# Fitting a nanobody to a helix and strand of acylphosphatase

Target, acylphosphatase from Lentisphaerota (possibly one domain of the protein): MKIQYEAYLVKITGRVTGVGFRYCTRDFVGQFSEVRGYVRNVASGEVEVLLQGKKEHLDVILAWLAHGPSYARVDEIKINIIPLSDELGYFKIK

Binder, the starting nanobody: DVQLQASGGGSVQAGGSLRLSCVASQNILSMLDIGWYRQVPGSQRERVALISLGRIYYAGSVEGRFTISRDNAKNSIYLQMNNLKPEDSAVYYCRALLDQLYWGQGTQVTVSS

Backbone model:
């Protein structure tokens, strides 16, 4: 099996600000210690998540992000592939 | 871009059955999630049944009565709805996650007492 590393810039809209979405995302992503990147609020109702790591781990995270925590409502999600970066640290809230 | 076409809705008496179909314009094996949602007017869409990374999930209100399945050769998913109740009346939508969320057109299910 070939291990595949990827990086994604994910845009999420909905009732995703002011509802603990960033904290839940950090906690969920933290289960995958090798994943780098961040989660941040961009504007009211808009969250950005940058993910870099093993594709199999990122797929699990993306499937979770499409639903989020129970008190969030994810209306839209868009996943853009971006170049890998050596300058990303541990996953954090920005 | 992904197109989803849902069909199979209709009117049925309580206790009856219906089978919904959703045909995707792309290979459903490449999708992270594909499944069924429903919406009653004035309410938010709720998840009914989902296939996610090879696992199947059901809403508690439909578990044991509804069965999601897929036919990869036909790029289709199905929702078999048995023992239907009036509270199952809603517009049913299929949804898929690939590079973004894609929604099908709704199909109306009406269950009369």
């Amino acid at each position: 099996m070939k291990i595949q590393y990827e990086a994604y810039l994910v845009k999420i809209t909905g009732r995703v600000t002011g509802v603990g979405f960033r904290y839940c995302t950090r906690d969920f992503v933290g289960q995958f210690s090798e994943v780098r990147g961040y989660v941040r609020n961009v504007a009211s109702g808009e969250v950005e998540v940058l993910l870099q790591g093993k594709k199999e781990h990122l797929d699990v995270i993306l499937a979770w992000l499409a639903h989020g925590p129970s008190y969030a409502r994810v209306d839209e999600i868009k996943i853009n592939i971006i170049p890998l970066s050596d300058e990303l640290g541990y996953f954090k809230i920005k | 871009d992904v197109q989803l076409q849902a069909s199979g809705g209709g009117s049925v008496q309580a206790g009856g059955s219906l089978r919904l179909s959703c045909v995707a314009s792309q290979n459903i094996l490449s999708m992270l999630d594909i499944g069924w949602y429903r919406q009653v007017p004035g309410s938010q869409r709720e998840r009914v049944a989902l296939i996610s990374l090879g696992r199947i999930y059901y809403a508690g209100s439909v578990e044991g009565r509804f069965t999601i399945s897929r036919d990869n050769a036909k790029n289709s998913i199905y929702l078999q709805m048995n023992n239907l109740k009036p509270e199952d009346s809603a517009v049913y939508y299929c949804r898929a996650l690939l590079d973004q969320l894609y929604w099908g057109q709704g199909t109306q299910v009406t269950v009369s007492s």

All structures and binding outcomes here are computed from predicted interfaces; none has been measured. Residues are numbered sequentially along each chain shown.

## The CDR1 and CDR3 contacts

Trial 1 makes L32W + L101V in the binder. Predicted binding is far weaker, so the starting design remains the current lead. There, L32 in CDR1 rests on target residues D59 and L62, while L101 in CDR3 covers E76 and I77 and shares a backbone-backbone H-bond with I77. The variant has no reliable modelled interface. Tryptophan's extra bulk at 32 may be hard to fit, but the changes were not separated.

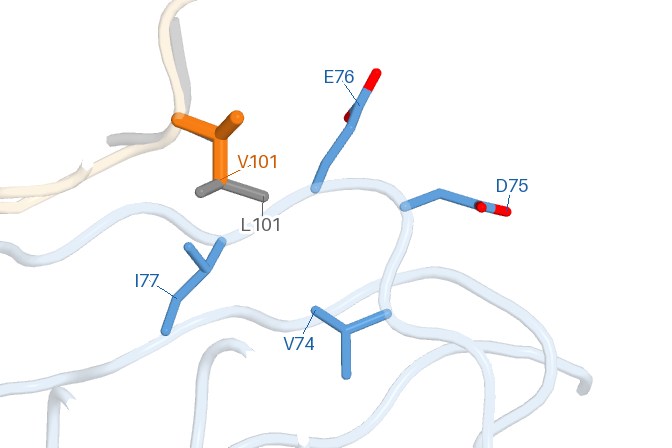
Binder change L101V, with the old side chain in gray, the new one in orange and target residues V74, D75, E76 and I77 in blue, laid onto the earlier design's pose. In every panel, a dashed line is a polar contact in that particular model; the description keeps to bonds found in a majority of the models.

Trial 2 pairs L50Q with L101W. The variant ranks far worse, and the current lead stays. L50 in CDR2 packs against the target's H67, and L101 covers E76 and I77. Neither replacement can be placed with confidence. One possible reason is that glutamine gives up leucine's nonpolar surface at 50, though tryptophan at 101 may matter as much.

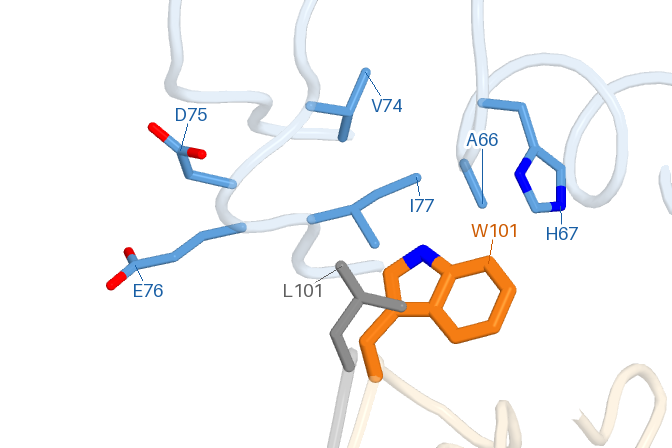
Binder change L101W near target residues A66, H67, V74, D75, E76 and I77, laid onto the earlier design's pose.

Trial 3 combines D33L + L97V + D99Q. It is expected to reduce affinity greatly, and none of the changes is kept. In the lead, D33 in CDR1 makes an H-bond to H67, L97 in CDR3 lightly touches L62, A63, A66, I77 and I79, and D99 shares a backbone-backbone H-bond with I79. The model gives no trustworthy pose for the trio. Leucine at 33 cannot replace the side-chain H-bond, which may contribute to the loss.

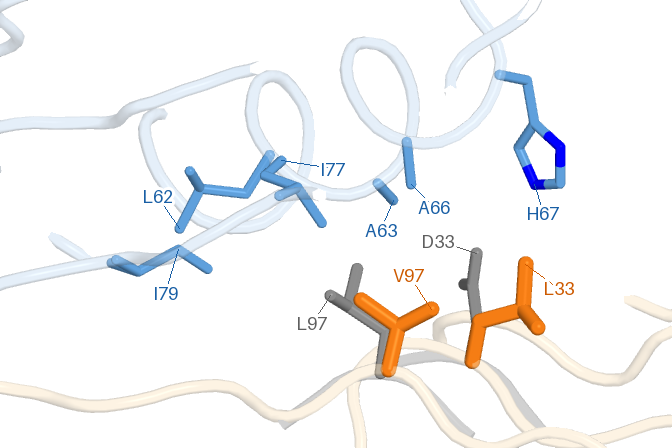
Binder changes L97V and D33L near target residues L62, A63, A66, H67, I77 and I79, laid onto the earlier design's pose.

Trial 4 tries R95Q + L97K + L101Y, all in CDR3. Predicted binding is again far weaker, and the lead is unchanged. R95 had an H-bond to H67, L97 sat lightly among mostly nonpolar target residues, and L101 packed on E76 and I77. The new contacts cannot be read with any certainty. Putting lysine's charge at 97, beside those nonpolar residues, is a plausible problem, but only one of three.

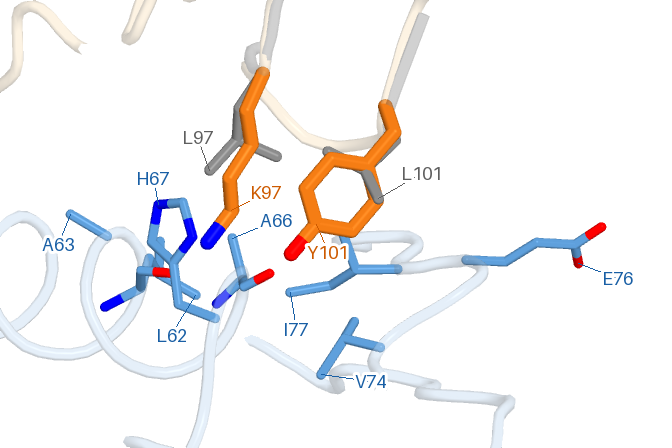
Binder changes L101Y and L97K near target residues L62, A63, A66, H67, V74, E76 and I77, laid onto the earlier design's pose.

Trial 5 carries L32F + S52A + L101S. This variant ranks far worse, leaving the starting design in front. L32 packs on D59 and L62, S52 in CDR2 only grazes A63, and L101 lies against E76 and I77. No dependable arrangement emerges for the new side chains. Serine is small and polar, so it probably covers I77 less well than leucine, although the other two changes share the result.

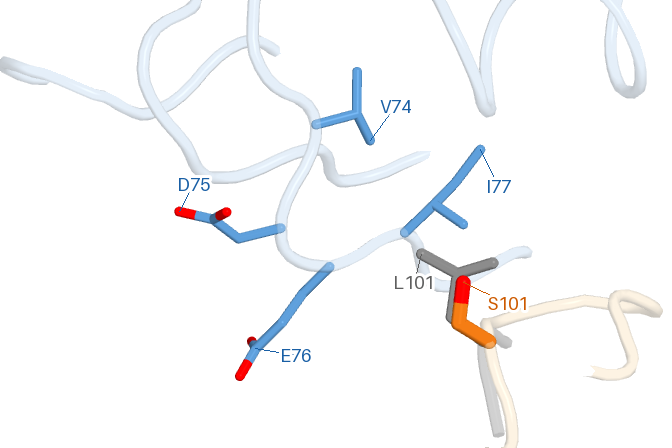
Binder change L101S near target residues V74, D75, E76 and I77, laid onto the earlier design's pose.

Trial 6 joins R95H to D99I. Affinity is expected to fall sharply, and the current lead holds. R95 was H-bonded to H67; D99 was joined to I79 through backbone atoms on both sides. The modelled complex is too uncertain to show what replaces them. Since a side-chain change need not remove a backbone bond, the listed contacts do not explain the size of the loss.

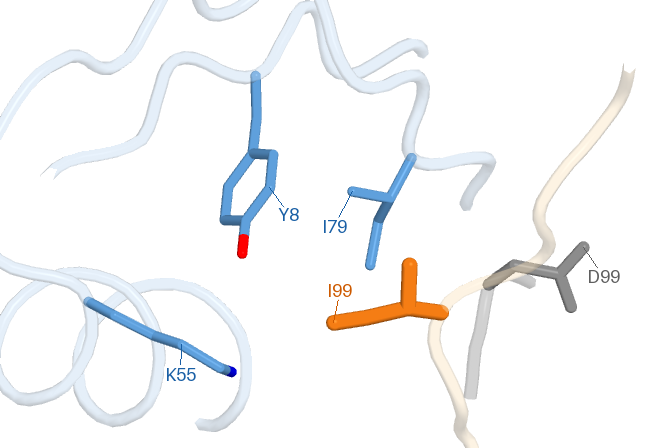
Binder change D99I near target residues Y8, K55 and I79, laid onto the earlier design's pose.

## The CDR3 tip beside I77 and K78

Trial 7 makes Q100M + L101I. Predicted binding is about the same, and the starting design is retained. M100 still packs on K78, as Q100 did. I101 keeps I77 but loses contact with E76 and the backbone bond to I77. Elsewhere, L97 now packs on A66 and D99 forms a salt bridge with K78. These gains may offset the losses.

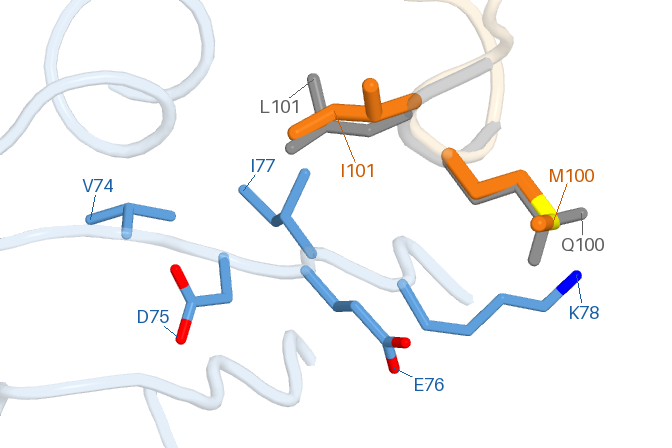
Binder changes L101I and Q100M near target residues V74, D75, E76, I77 and K78.

## Around H67 and the CDR2 edge

Trial 8 brings together D33Y + L53I + R95D. It ranks far worse, and nothing is carried forward. D33 and R95 both had H-bonds to H67, while L53 in CDR2 packed on D59 and V60. The variant's interface is not predicted clearly enough to compare. Tyrosine is much larger than aspartate, so crowding near H67 is possible, but the three changes cannot be told apart.

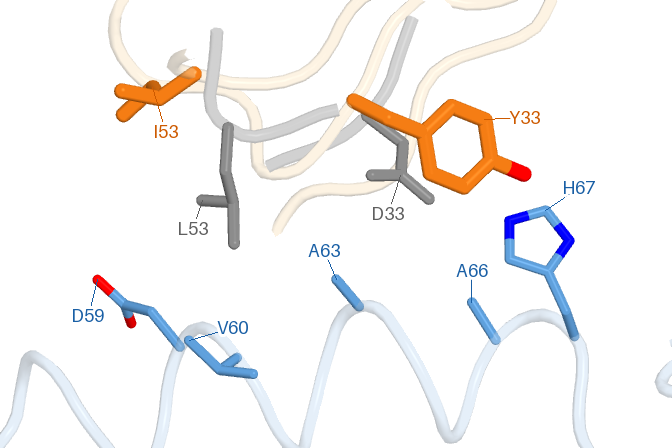
Binder changes D33Y and L53I near target residues D59, V60, A63, A66 and H67, laid onto the earlier design's pose.

Trial 9 makes D33E + R95Q. Predicted binding is far stronger, and both changes enter the current lead. E33 keeps the H-bond to H67 and now packs on it as well. Q95 has no steady target contact, and L101 loses its backbone bond to I77. Glutamate's extra length probably helps it cover H67, but the effect of removing R95 was not isolated.

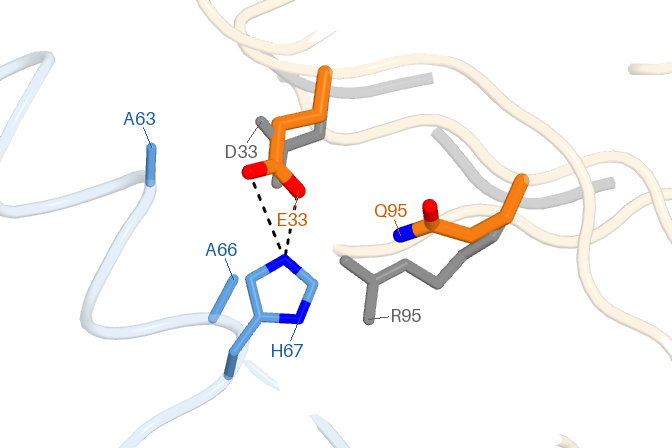
Binder changes D33E and R95Q near target residues A63, A66 and H67.

Trial 10 adds L53H + L101I to that lead. The variant is expected to bind far more weakly, so neither change is kept. L53 packs on D59, V60 and A63, and L101 on I77; the variant offers no settled pose. Histidine is more polar than leucine and may suit V60 and A63 poorly. L101I was part of a neutral pair in trial 7, which shifts suspicion towards L53H without proving it.

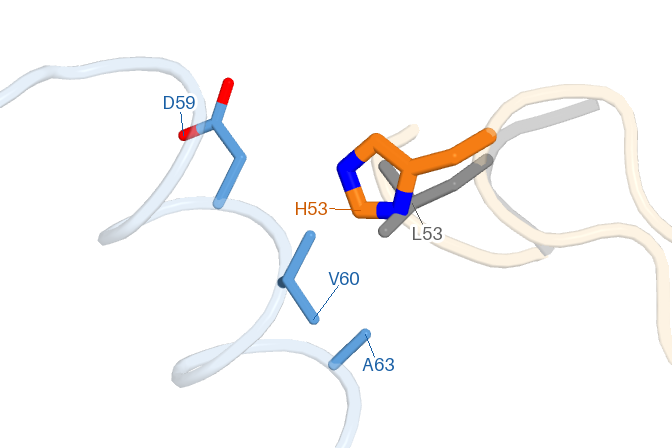
Binder change L53H near target residues D59, V60 and A63.

## CDR3 and its neighbors

Trial 11 makes Q100R + L101I. It ranks better and becomes the current lead, now with E33, Q95, R100 and I101. The contacts barely change: position 100 still packs on K78, and position 101 on I77. Arginine and lysine are both positive, so charge attraction cannot account for the gain, and the contacts leave it unexplained.

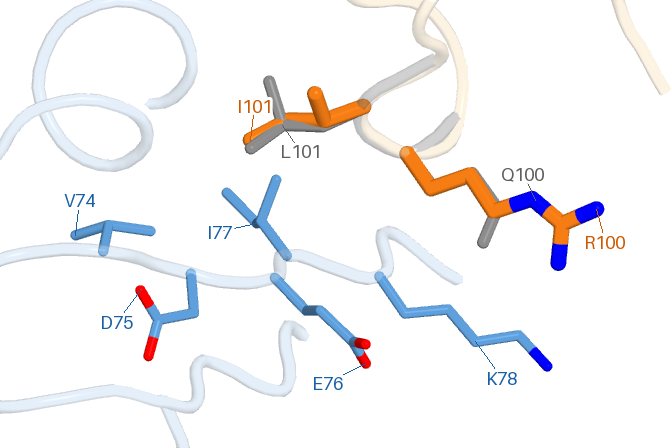
Binder changes L101I and Q100R near target residues V74, D75, E76, I77 and K78.

Trial 12 tests E33D + I101L, returning two positions to their starting residues. Predicted binding is weaker, and E33 and I101 stay. D33 only grazes A63, A66 and H67, without the H-bond E33 made to H67. L101 packs on E76 as well as I77. The shorter acid is the likelier cause, since position 101 loses no listed contact.

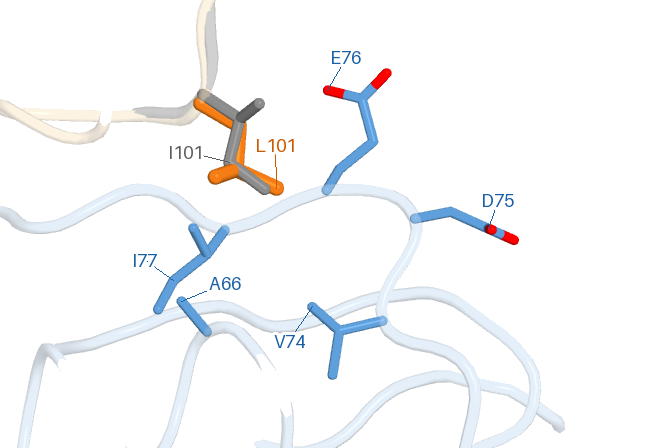
Binder change I101L near target residues A66, V74, D75, E76 and I77.

Trial 13 combines L50H + L53V + I101F. Predicted binding is stronger, and all three changes join the lead. H50 packs on H67, which L50 only brushed; V53 keeps D59 and V60 but loses A63. F101 reaches along A66, V74, D75, E76 and I77, where I101 packed on I77 alone, and D99 gains a salt bridge with K78. Phenylalanine's large nonpolar ring plausibly contributes, though the trio was tested together.

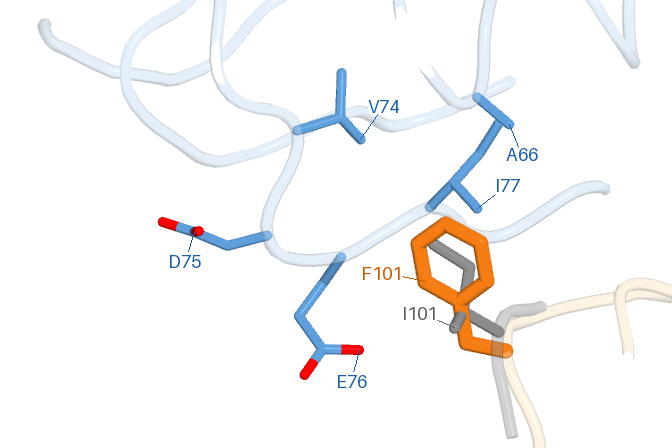
Binder change I101F near target residues A66, V74, D75, E76 and I77.

## From CDR2 across to CDR3

Trial 14 makes H50L + Q95Y. It ranks better, so L50 returns and Y95 enters the current lead. L50 touches H67 only lightly, where H50 had packed on it. Y95 lightly meets A66 and H67, where Q95 had no steady contact. Tyrosine's broad aromatic side chain may help there, but such light contacts only partly explain the gain.

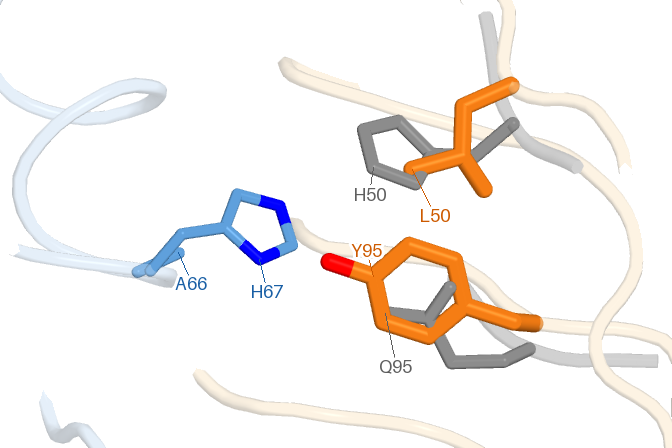
Binder changes H50L and Q95Y near target residues A66 and H67.

Trial 15 introduces L32R + L50V + D99P. Affinity is expected to drop steeply, and the lead stands. L32 packs on D59 and L62, L50 brushes H67, and D99 has both a salt bridge with K78 and a backbone-backbone H-bond with I79. The variant cannot be placed reliably. Proline has no charge to pair with K78, a likely but unisolated cost.

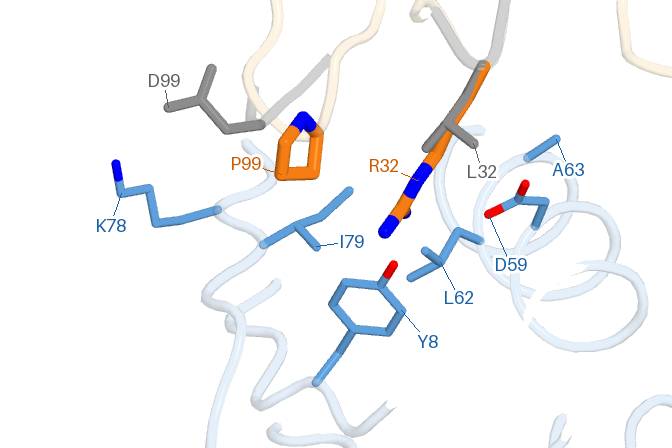
Binder changes L32R and D99P near target residues Y8, D59, L62, A63, K78 and I79, laid onto the earlier design's pose.

Trial 16 makes Y95N + L97M. Predicted binding is far weaker, and both changes are dropped. N95 loses Y95's light touch on A66 and H67, yet M97 packs on A66 and I77, more firmly than L97 did. R100 now also sits close to K78, and repulsion between these like charges may hurt. The listed contacts do not fully account for so large a loss.

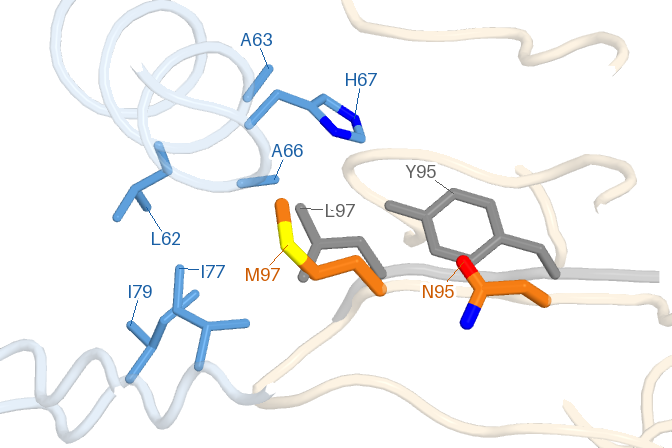
Binder changes L97M and Y95N near target residues L62, A63, A66, H67, I77 and I79.

Trial 17 combines L32V + L97I + D99M. It ranks far worse, with no change to the lead. L32 packs on D59 and L62, L97 lightly touches its mostly nonpolar neighbors, and D99 pairs with K78 and I79. What becomes of these contacts is unclear in the model. Methionine cannot keep the salt bridge to K78, which may be part of the problem.

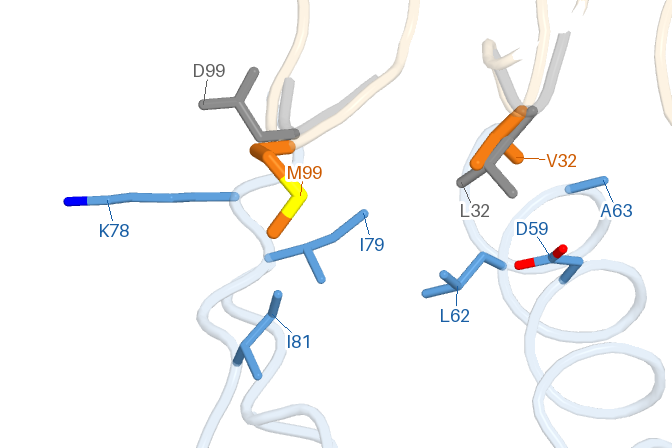
Binder changes D99M and L32V near target residues D59, L62, A63, K78, I79 and I81.

Trial 18 makes S52G + L97A + F101Y. Predicted binding is far weaker, and the lead keeps S52, L97 and F101. S52 only brushes A63, L97 lies lightly between helix and strand, and F101 packs from A66 to I77. No firm pose supports the variant. Alanine is much smaller than leucine and may leave space at 97, but tyrosine's added hydroxyl is also untested alone.

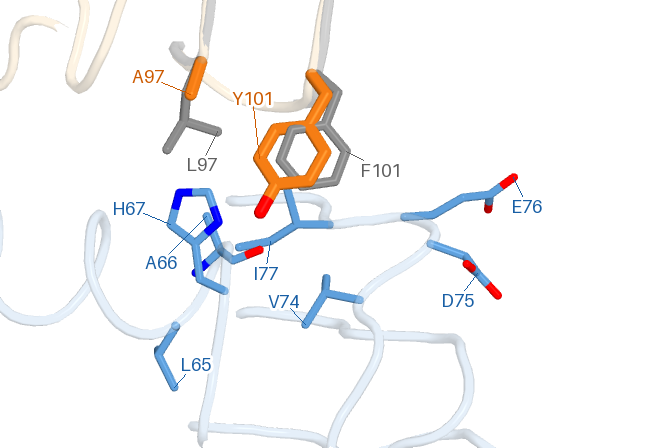
Binder changes F101Y and L97A near target residues L65, A66, H67, V74, D75, E76 and I77, laid onto the earlier design's pose.

Trial 19 pairs S52D with F101S. The variant is expected to reduce affinity greatly, and neither change is adopted. S52 barely meets A63, whereas F101 packs on A66, V74, D75, E76 and I77. The replacement interface remains unresolved. Serine lacks the size and nonpolar surface to replace phenylalanine, which probably matters, though S52D may add to the loss.

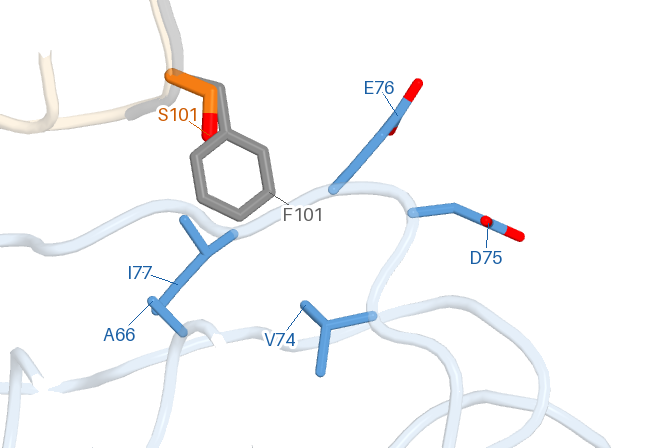
Binder change F101S near target residues A66, V74, D75, E76 and I77, laid onto the earlier design's pose.

## What this target wants from a binder

The best design overall is the one from trial 14. Against the start it carries D33E + L53V + R95Y + Q100R + L101F, and its predicted binding is far stronger.

Final binder: DVQLQASGGGSVQAGGSLRLSCVASQNILSMLEIGWYRQVPGSQRERVALISVGRIYYAGSVEGRFTISRDNAKNSIYLQMNNLKPEDSAVYYCYALLDRFYWGQGTQVTVSS

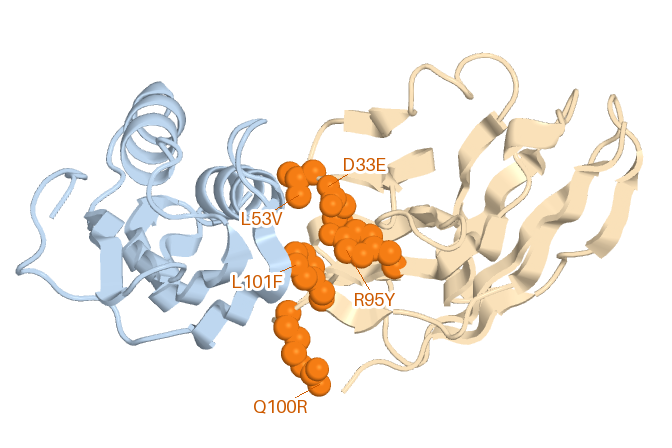
The whole final complex, with the target in pale blue, the binder in pale orange and the side chains that differ from the start as orange spheres.

The predictions favor a nonpolar CDR3 residue at 101, against the target strand from V74 to I77 and helical A66. Phenylalanine has the widest contacts; leucine and isoleucine also appear in working designs. Serine fails in both of its combinations, and so does tyrosine, while tryptophan and valine each fail in one.

At 33, they favor an acid that can H-bond to H67, with glutamate preferred to the shorter aspartate. Leucine and tyrosine occur only in failed combinations. At 32, leucine suits D59 and L62: tryptophan, phenylalanine, arginine and valine all appear in much weaker variants, always with other changes.

At 99, keep aspartate, which can pair with K78 and join I79 through the backbone. At 97, keep leucine; every replacement coincides with a large loss, though never alone. At 53, valine or leucine is the safer choice beside D59 and V60, and histidine looks risky.

Positions 50, 95 and 100 teach less. Leucine at 50, tyrosine at 95 and arginine at 100 belong to the best design, but their contacts are light or do not explain the gains. Above all, avoid putting small or polar side chains at 101 or giving up the acid at 33, and test changes singly where credit is still shared.